The starting design is an 87-residue minibinder that lays two helices against an ester cyclase from Actinomycetes.

Target: MGDPGGPKHGIPAALEFYRQLCKDFRAEKEERTHTYYSEDAVTIENAMTGTVPNSFMGLPGNGRRISFRILHVFEFRDGRISRENVWLDGASIVAQLTAPAQAG

Starting binder: NEFKLTETIPKKSFKPRAFVEKLLDHFPTVGGIFALLQLAFDTIAQMETDDDITITVTKTDDTIRFDAKDANGNVDSRVVPVKDDDN

Modelled complex:
Amino acid sequence: MGDPGGPKHGIPAALEFYRQLCKDFRAEKEERTHTYYSEDAVTIENAMTGTVPNSFMGLPGNGRRISFRILHVFEFRDGRISRENVWLDGASIVAQLTAPAQAG
Amino acid sequence: NEFKLTETIPKKSFKPRAFVEKLLDHFPTVGGIFALLQLAFDTIAQMETDDDITITVTKTDDTIRFDAKDANGNVDSRVVPVKDDDN
């Protein structure tokens, strides 16, 4: 049972990033905490809480629940997103995924 | 429930920052809005008209739908999931 209309999408790189994030991290809460506007860019900070069923950043999750911040910068040029940069709070993610088994 | 935004965009003078600002005002999460922004800008860039484009963004609990319609009534539609349940 394949995709209707074939395997292609209009934004394959962006969709692939989003698909991978959704596979690694099951979001339970996404809260936009900060938004900053520049002349040709938008910076968005989210507080994310959810579980890691399999692995995230190469680390086993085993269904652990973690919370972290994610920062997105979208840059615009000629009516398009010309650059997108994403930062995750990696030190916090690693600390949570490598901590001793939690009581729950 | 369903959040909906309809916006008419003059393609020749499209203001991406203002468009993003309106989307963020109407949608509370970035996860779904990220995929929507990528699809929206790609769709706008691919439309072969300099006329106004009517864009409708519809977010439900499970999906974001983007509809772009040109002045001749031609429509391009995309839907992305926003849930993490291996959609």
């Amino acid at each position: 049972m394949g995709d209707p209309g074939g395997p292609k999408h209009g934004i394959p790189a962006a969709l692939e990033f989003y698909r991978q994030l959704c596979k690694d991290f099951r979001a339970e809460k996404e809260e936009r905490t900060h938004t900053y506007y520049s002349e040709d860019a938008v910076t968005i900070e989210n507080a994310m809480t959810g579980t890691v069923p399999n692995s995230f950043m190469g680390l086993p999750g085993n269904g652990r629940r973690i919370s972290f911040r994610i920062l997105h910068v979208f840059e615009f040029r000629d009516g398009r997103i010309s650059r997108e940069n994403v930062w995750l709070d990696g030190a916090s993610i690693v600390a949570q995924l490598t901590a001793p088994a939690q009581a729950g | 429930n369903e959040f909906k935004l309809t916006e008419t965009i003059p393609k020749k003078s499209f203001k991406p920052r203002a468009f993003v600002e309106k989307l963020l005002d109407h949608f509370p999460t970035v996860g779904g809005i990220f995929a929507l922004l990528q699809l929206a800008f790609d769709t706008i860039a691919q439309m072969e008209t300099d006329d106004d484009i009517t864009i409708t963004v519809t977010k439900t609990d499970d999906t974001i739908r983007f509809d772009a319609k040109d002045a001749n009534g031609n429509v391009d539609s995309r839907v992305v999931p926003v849930k993490d349940d291996d959609n």

The binder's first helix rests on target Tyr37, Val42, Ile44 and Phe76. Its second runs along target Ile11, Leu15, Tyr18, Phe74 and Ile81. All structures and binding effects here are computed, and none has been tested experimentally. Each design mutates the parent, the best binder so far.

## Design 1

Would Phe14 to Asn with Val20 to Trp likely compromise the binder's hold?

Result: Yes, the predicted hold weakens. In the parent, loop residue Phe14 touches target Gly79, and first-helix Val20 meets target Val42 and Phe76. Tryptophan may be too bulky there, but the mutant has no reliable pose to show it.

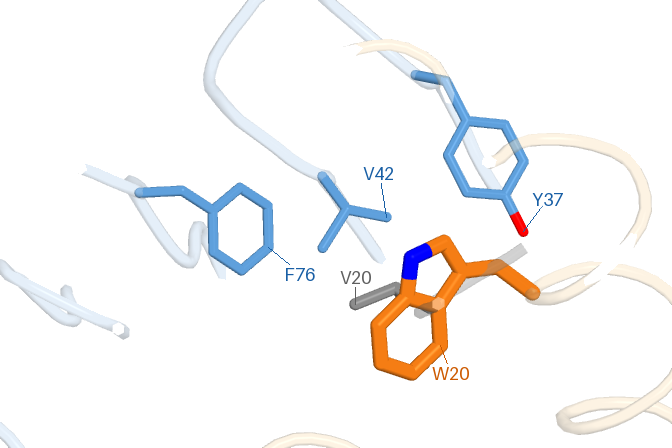
Val20 to Trp near Tyr37, Val42 and Phe76, with the old side chain gray, the new orange and target residues blue. These views use one predicted model apiece and draw its polar contacts as dashes; the discussion ignores those that don't recur across predictions.

## Design 2

True or false: Phe41 to Ala strengthens binding.

Result: False; predicted binding is essentially unchanged, and the parent stays. Alanine removes a second-helix ring that lies against target Phe76, Arg80 and Ile81. The mutant's placement is uncertain, so this is weak evidence that the ring is dispensable.

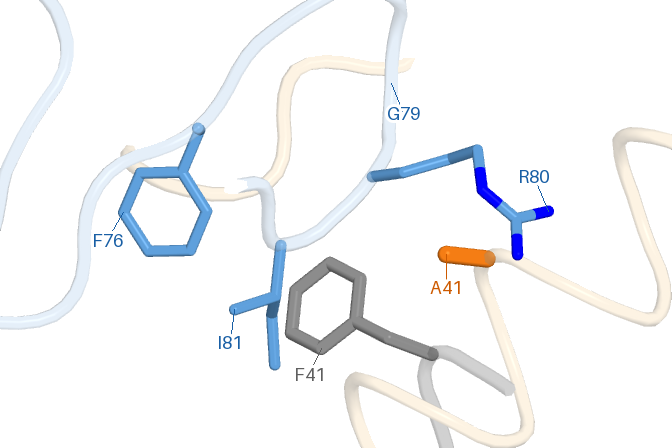
Phe41 to Ala near target Phe76, Arg80 and Ile81.

## Design 3

What are Phe14 to Ser and Asp42 to Ser likely to do to binding?

Result: Likely diminish it. Small polar side chains replace those touching target Gly79 and Ile11. Lost contact surface could be responsible, though no trustworthy pose emerges.

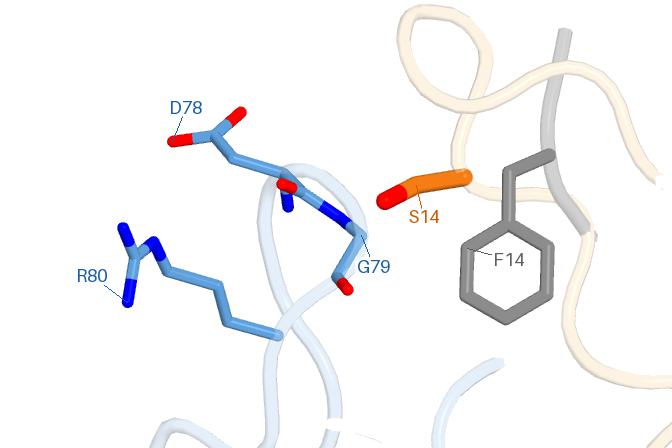
Phe14 to Ser near target Gly79, overlaid on the parent's pose.

## Design 4

Leu24 to Asp, Asp42 to Lys and Arg78 to Tyr: tighter, looser or the same binding?

Result: Looser, by prediction. First-helix Leu24 sits against target Arg32 and Ile44, Asp42 meets target Ile11, and strand residue Arg78 has no lasting contact. A charge beside Ile44 may be costly, but the pose is unresolved and the mutations cannot be separated.

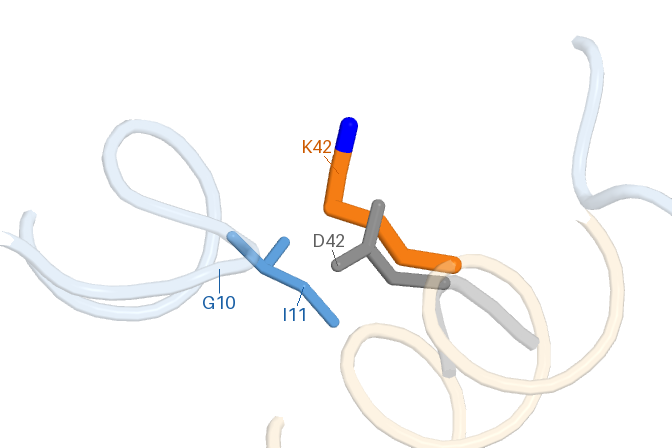
Asp42 to Lys near target Gly10 and Ile11, overlaid on the parent's pose.

## Design 5

Are Leu37 to Asn and Pro81 to Asn harmful or helpful to the complex?

Result: Predicted to be harmful. Second-helix Leu37 covers target Phe74, while strand residue Pro81 grazes target Tyr18. Polar amides plausibly suit these rings less well, although the mutant cannot be placed with confidence.

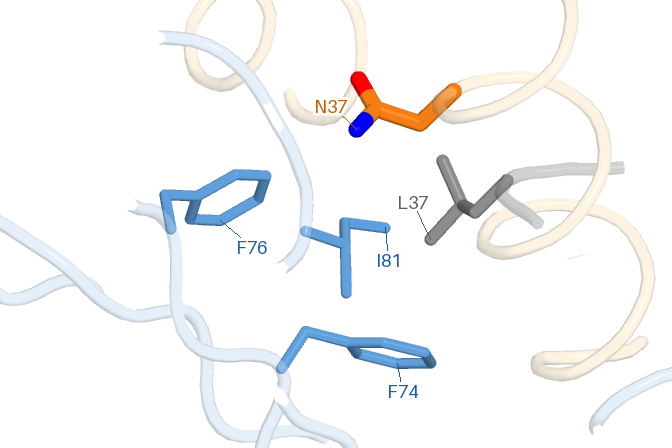
Leu37 to Asn near target Phe74, Phe76 and Ile81.

## Design 6

Would Phe34 to Gly with Gln38 to Arg likely compromise the hold?

Result: Unlikely; the hold probably stays the same, and the parent is retained. In the second helix, glycine gives up Phe34's packing against target Tyr18, His72 and Phe74. Arginine turns Gln38's hydrogen bond with target Glu84 into a salt bridge and reaches target Leu15. Gain and loss may cancel.

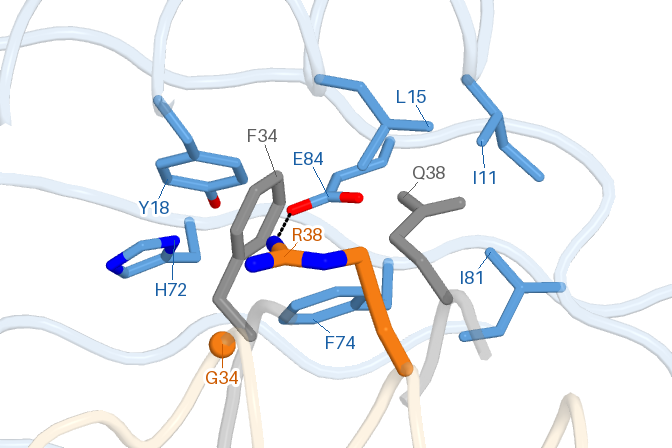
Gln38 to Arg and Phe34 to Gly near target Leu15, Tyr18, Phe74 and Glu84.

## Design 7

True or false: Pro16 to Trp strengthens binding.

Result: True, predicted binding improves, and this becomes the parent. In the first helix, proline touches target Phe76 and Gly79. Tryptophan keeps Phe76 and trades Gly79 for Tyr37, Asp40 and Ala41. Its broad ring apparently covers enough surface to outweigh losses elsewhere, including binder Gln38's hydrogen bond to target Glu84.

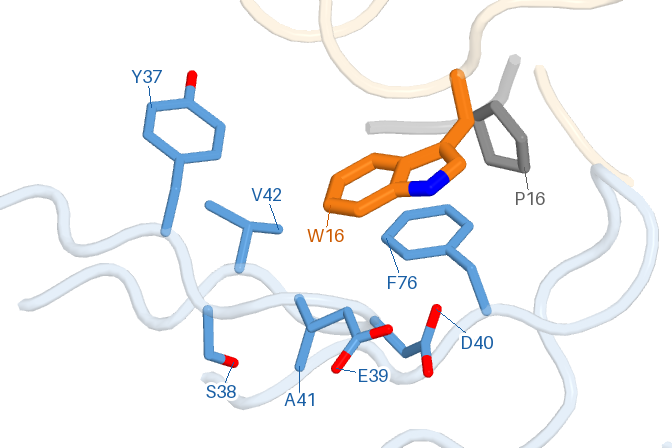
Pro16 to Trp near target Tyr37, Asp40, Ala41 and Phe76.

## Design 8

What are Lys83 to Met and Asp86 to Ser likely to do to binding?

Result: Likely enhance it, and both carry forward. Neither original tail residue holds steadily to the target. Met83 now nestles against target Tyr18, Leu21, Cys22 and Ala27, and its backbone hydrogen-bonds to Tyr18, as does that of binder Pro81. Ser86 only brushes target Glu28. The contacts suggest a new hydrophobic anchor, though methionine is not tested alone.

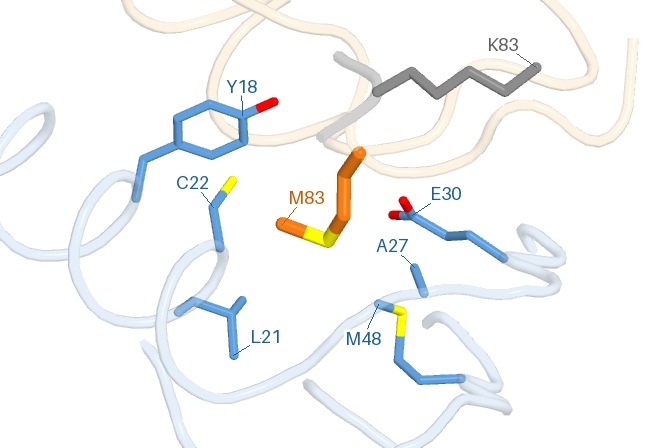
Lys83 to Met near target Tyr18, Leu21, Cys22 and Ala27, with the old binder overlaid on the new pose.

## Design 9

What is the verdict on Phe14 to Leu, Gln38 to Gly and Asp84 to Lys: tighter, looser or the same?

Result: Tighter in the model, giving a new parent. Leu14 still meets target Gly79, Gly38 sheds glutamine's packing on target Ala14 and Ile81, and Lys84 skims target Ala27. Meanwhile, binder Phe34 shifts from target Phe17 and His72 toward Ile11 and Leu15. Glycine may make room for this, but no single mutation can claim the gain.

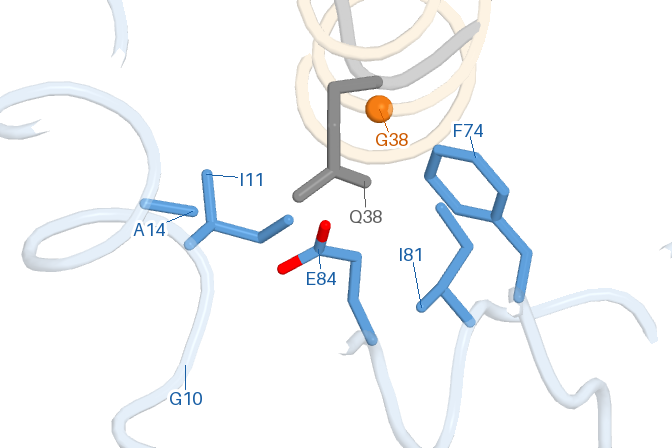
Gln38 to Gly near target Ile11, Ala14, Phe74 and Ile81.

## Design 10

Are Val30 to Pro and Asp85 to Ala harmful or helpful?

Result: Predicted to be helpful, so both join the parent. Proline sits more fully against target Glu30 than valine does and may stiffen the loop before the second helix. Ala85 loses a backbone hydrogen bond to target Ala27, but removes a negative charge near target Glu28. Either could contribute.

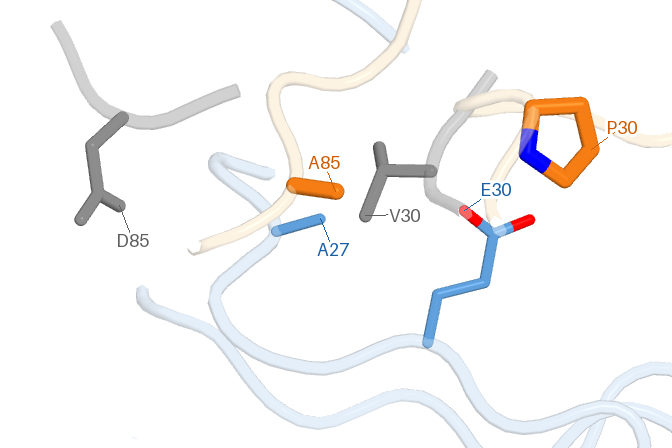
Asp85 to Ala and Val30 to Pro near target Ala27 and Glu30, with the old binder overlaid on the new pose.

## Design 11

Would Leu14 to Met, Phe34 to Ile and Ser86 to Lys likely compromise the hold?

Result: Yes, likely compromising it severely. Phe34 spans target Ile11, Ala14, Leu15, Tyr18 and Glu84, whereas isoleucine reaches only His72. Binder Gly31 also loses its backbone hydrogen bond to target Tyr18. Positions 14 and 86 have little contact before or after, making the missing ring the leading suspect.

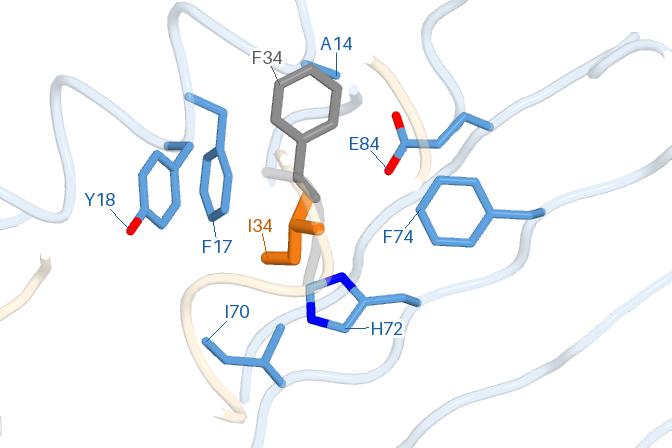
Phe34 to Ile near target Ala14, Tyr18, His72 and Glu84.

## Design 12

True or false: Phe41 to Ile, Val57 to Ile and Ser86 to Asp strengthen binding.

Result: False; predicted binding gets much weaker. Ile41 keeps target Phe76 and Ile81 and adds Arg80, while Ile57 and Asp86 make no stable contact. Elsewhere, binder Leu24 leaves target Ile44 and binder Ile33 leaves target His72. The fit shifts, but these contacts do not clearly explain so large a drop.

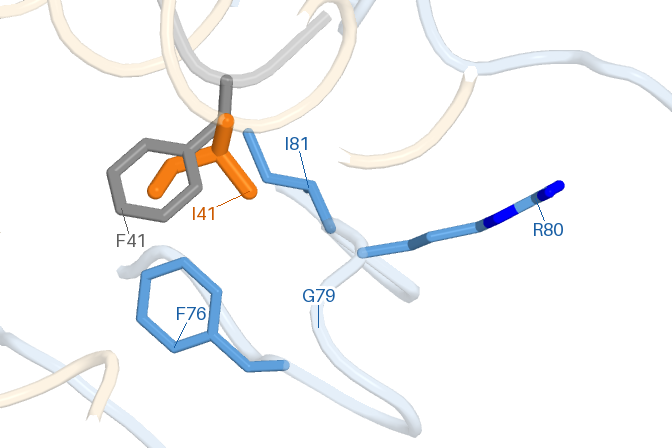
Phe41 to Ile near target Phe76, Arg80 and Ile81.

## Design 13

What are Leu14 to Phe, Trp16 to Pro and Phe34 to Asp likely to do to binding?

Result: Likely diminish it greatly. Position 14 still only grazes target Gly79, and proline surrenders target Tyr37, Asp40 and Ala41. Asp34 abandons the patch around target Leu15 and Tyr18, forming a salt bridge with Arg32 and a hydrogen bond to Asn46. These polar gains apparently cannot replace the two aromatic side chains.

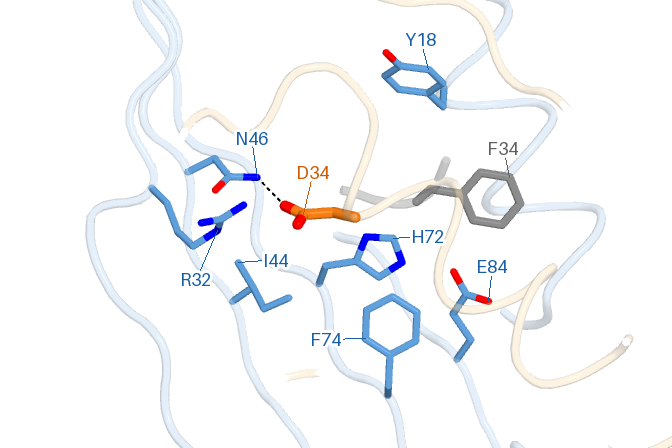
Phe34 to Asp near target Tyr18, Arg32, Ile44 and Asn46.

## Design 14

Arg78 to Lys with Ala85 to Met: tighter, looser or the same?

Result: Looser, as modelled. Position 78 stays clear of the target, and methionine presses more closely on target Ala27 and Glu28. However, binder Gly31 loses its bond to target Tyr18, and binder Ile33 leaves target Ile44 and His72. These central losses may outweigh the gain at the edge.

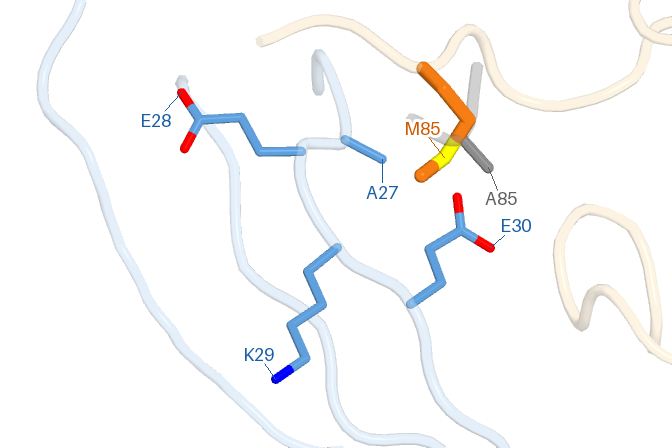
Ala85 to Met near target Ala27 and Glu28.

## Design 15

Is Arg78 to Met harmful or helpful?

Result: Predicted to be very harmful. Arginine has no persistent target contact, and methionine just brushes target Leu15. Binder Gly31 and Ile33 lose the same contacts as in design 14. Arginine may support the binder's shape indirectly, which would fit the poorer predictions with tyrosine and lysine too.

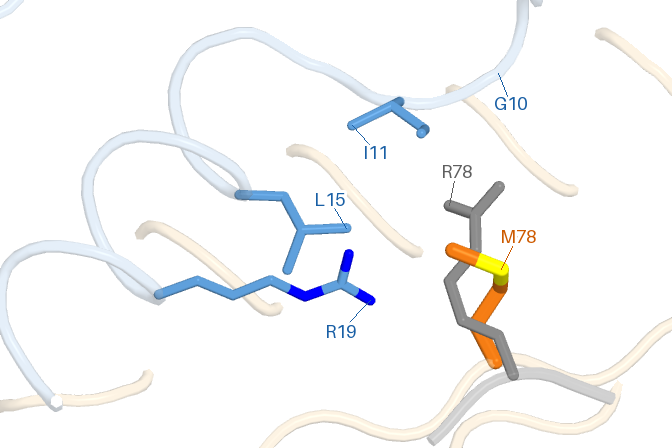
Arg78 to Met near target Ile11, Leu15 and Arg19.

## Design 16

Would Val79 to Leu likely compromise the hold?

Result: Yes, the predicted hold loosens. Both side chains make only glancing contact with target Arg19, and binder Ala45 gains a backbone hydrogen bond to target Arg80. The contacts do not explain the loss; β-branched valine may simply suit this strand better.

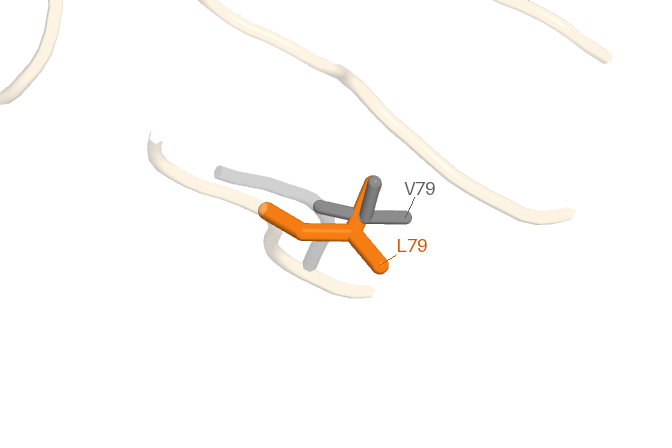
Val79 to Leu, with no target residue close enough to be drawn.

## What the predictions favor

Design 10 is the best overall, with a confidently modelled interface and far better predicted binding than the start. It carries Leu14, Trp16, Pro30, Gly38, Met83, Lys84, Ala85 and Ser86.

Final binder: NEFKLTETIPKKSLKWRAFVEKLLDHFPTPGGIFALLGLAFDTIAQMETDDDITITVTKTDDTIRFDAKDANGNVDSRVVPVMKASN

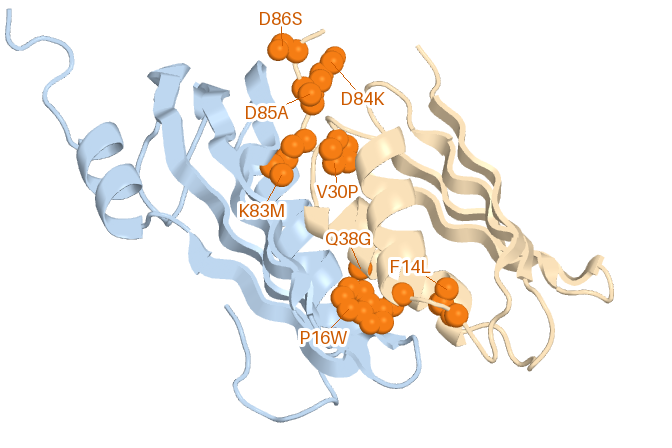
The final complex, with the target pale blue, the binder pale orange and side chains that differ from the start as orange spheres.

The predictions favor broad hydrophobic coverage. The clearest gain is a large aromatic at binder position 16, against target Tyr37 and Phe76. The final interface also uses a phenyl ring at 34 beside target Leu15 and Tyr18, and a flexible nonpolar chain at 83 against target Leu21, Cys22 and Met48. Nonpolar binder residues Val20, Leu24, Ile33, Leu37 and Phe41 cover the target's strands, while the backbones of binder Gly31 and Pro81 hydrogen-bond to target Tyr18.

The models argue for keeping binder Arg78 and Val79 despite their scant contact. Evidence from combined mutations cautions against polar residues at 24 and 37, tryptophan at 20, and trading the ring at 34 for isoleucine or a charge once the surrounding interface has settled.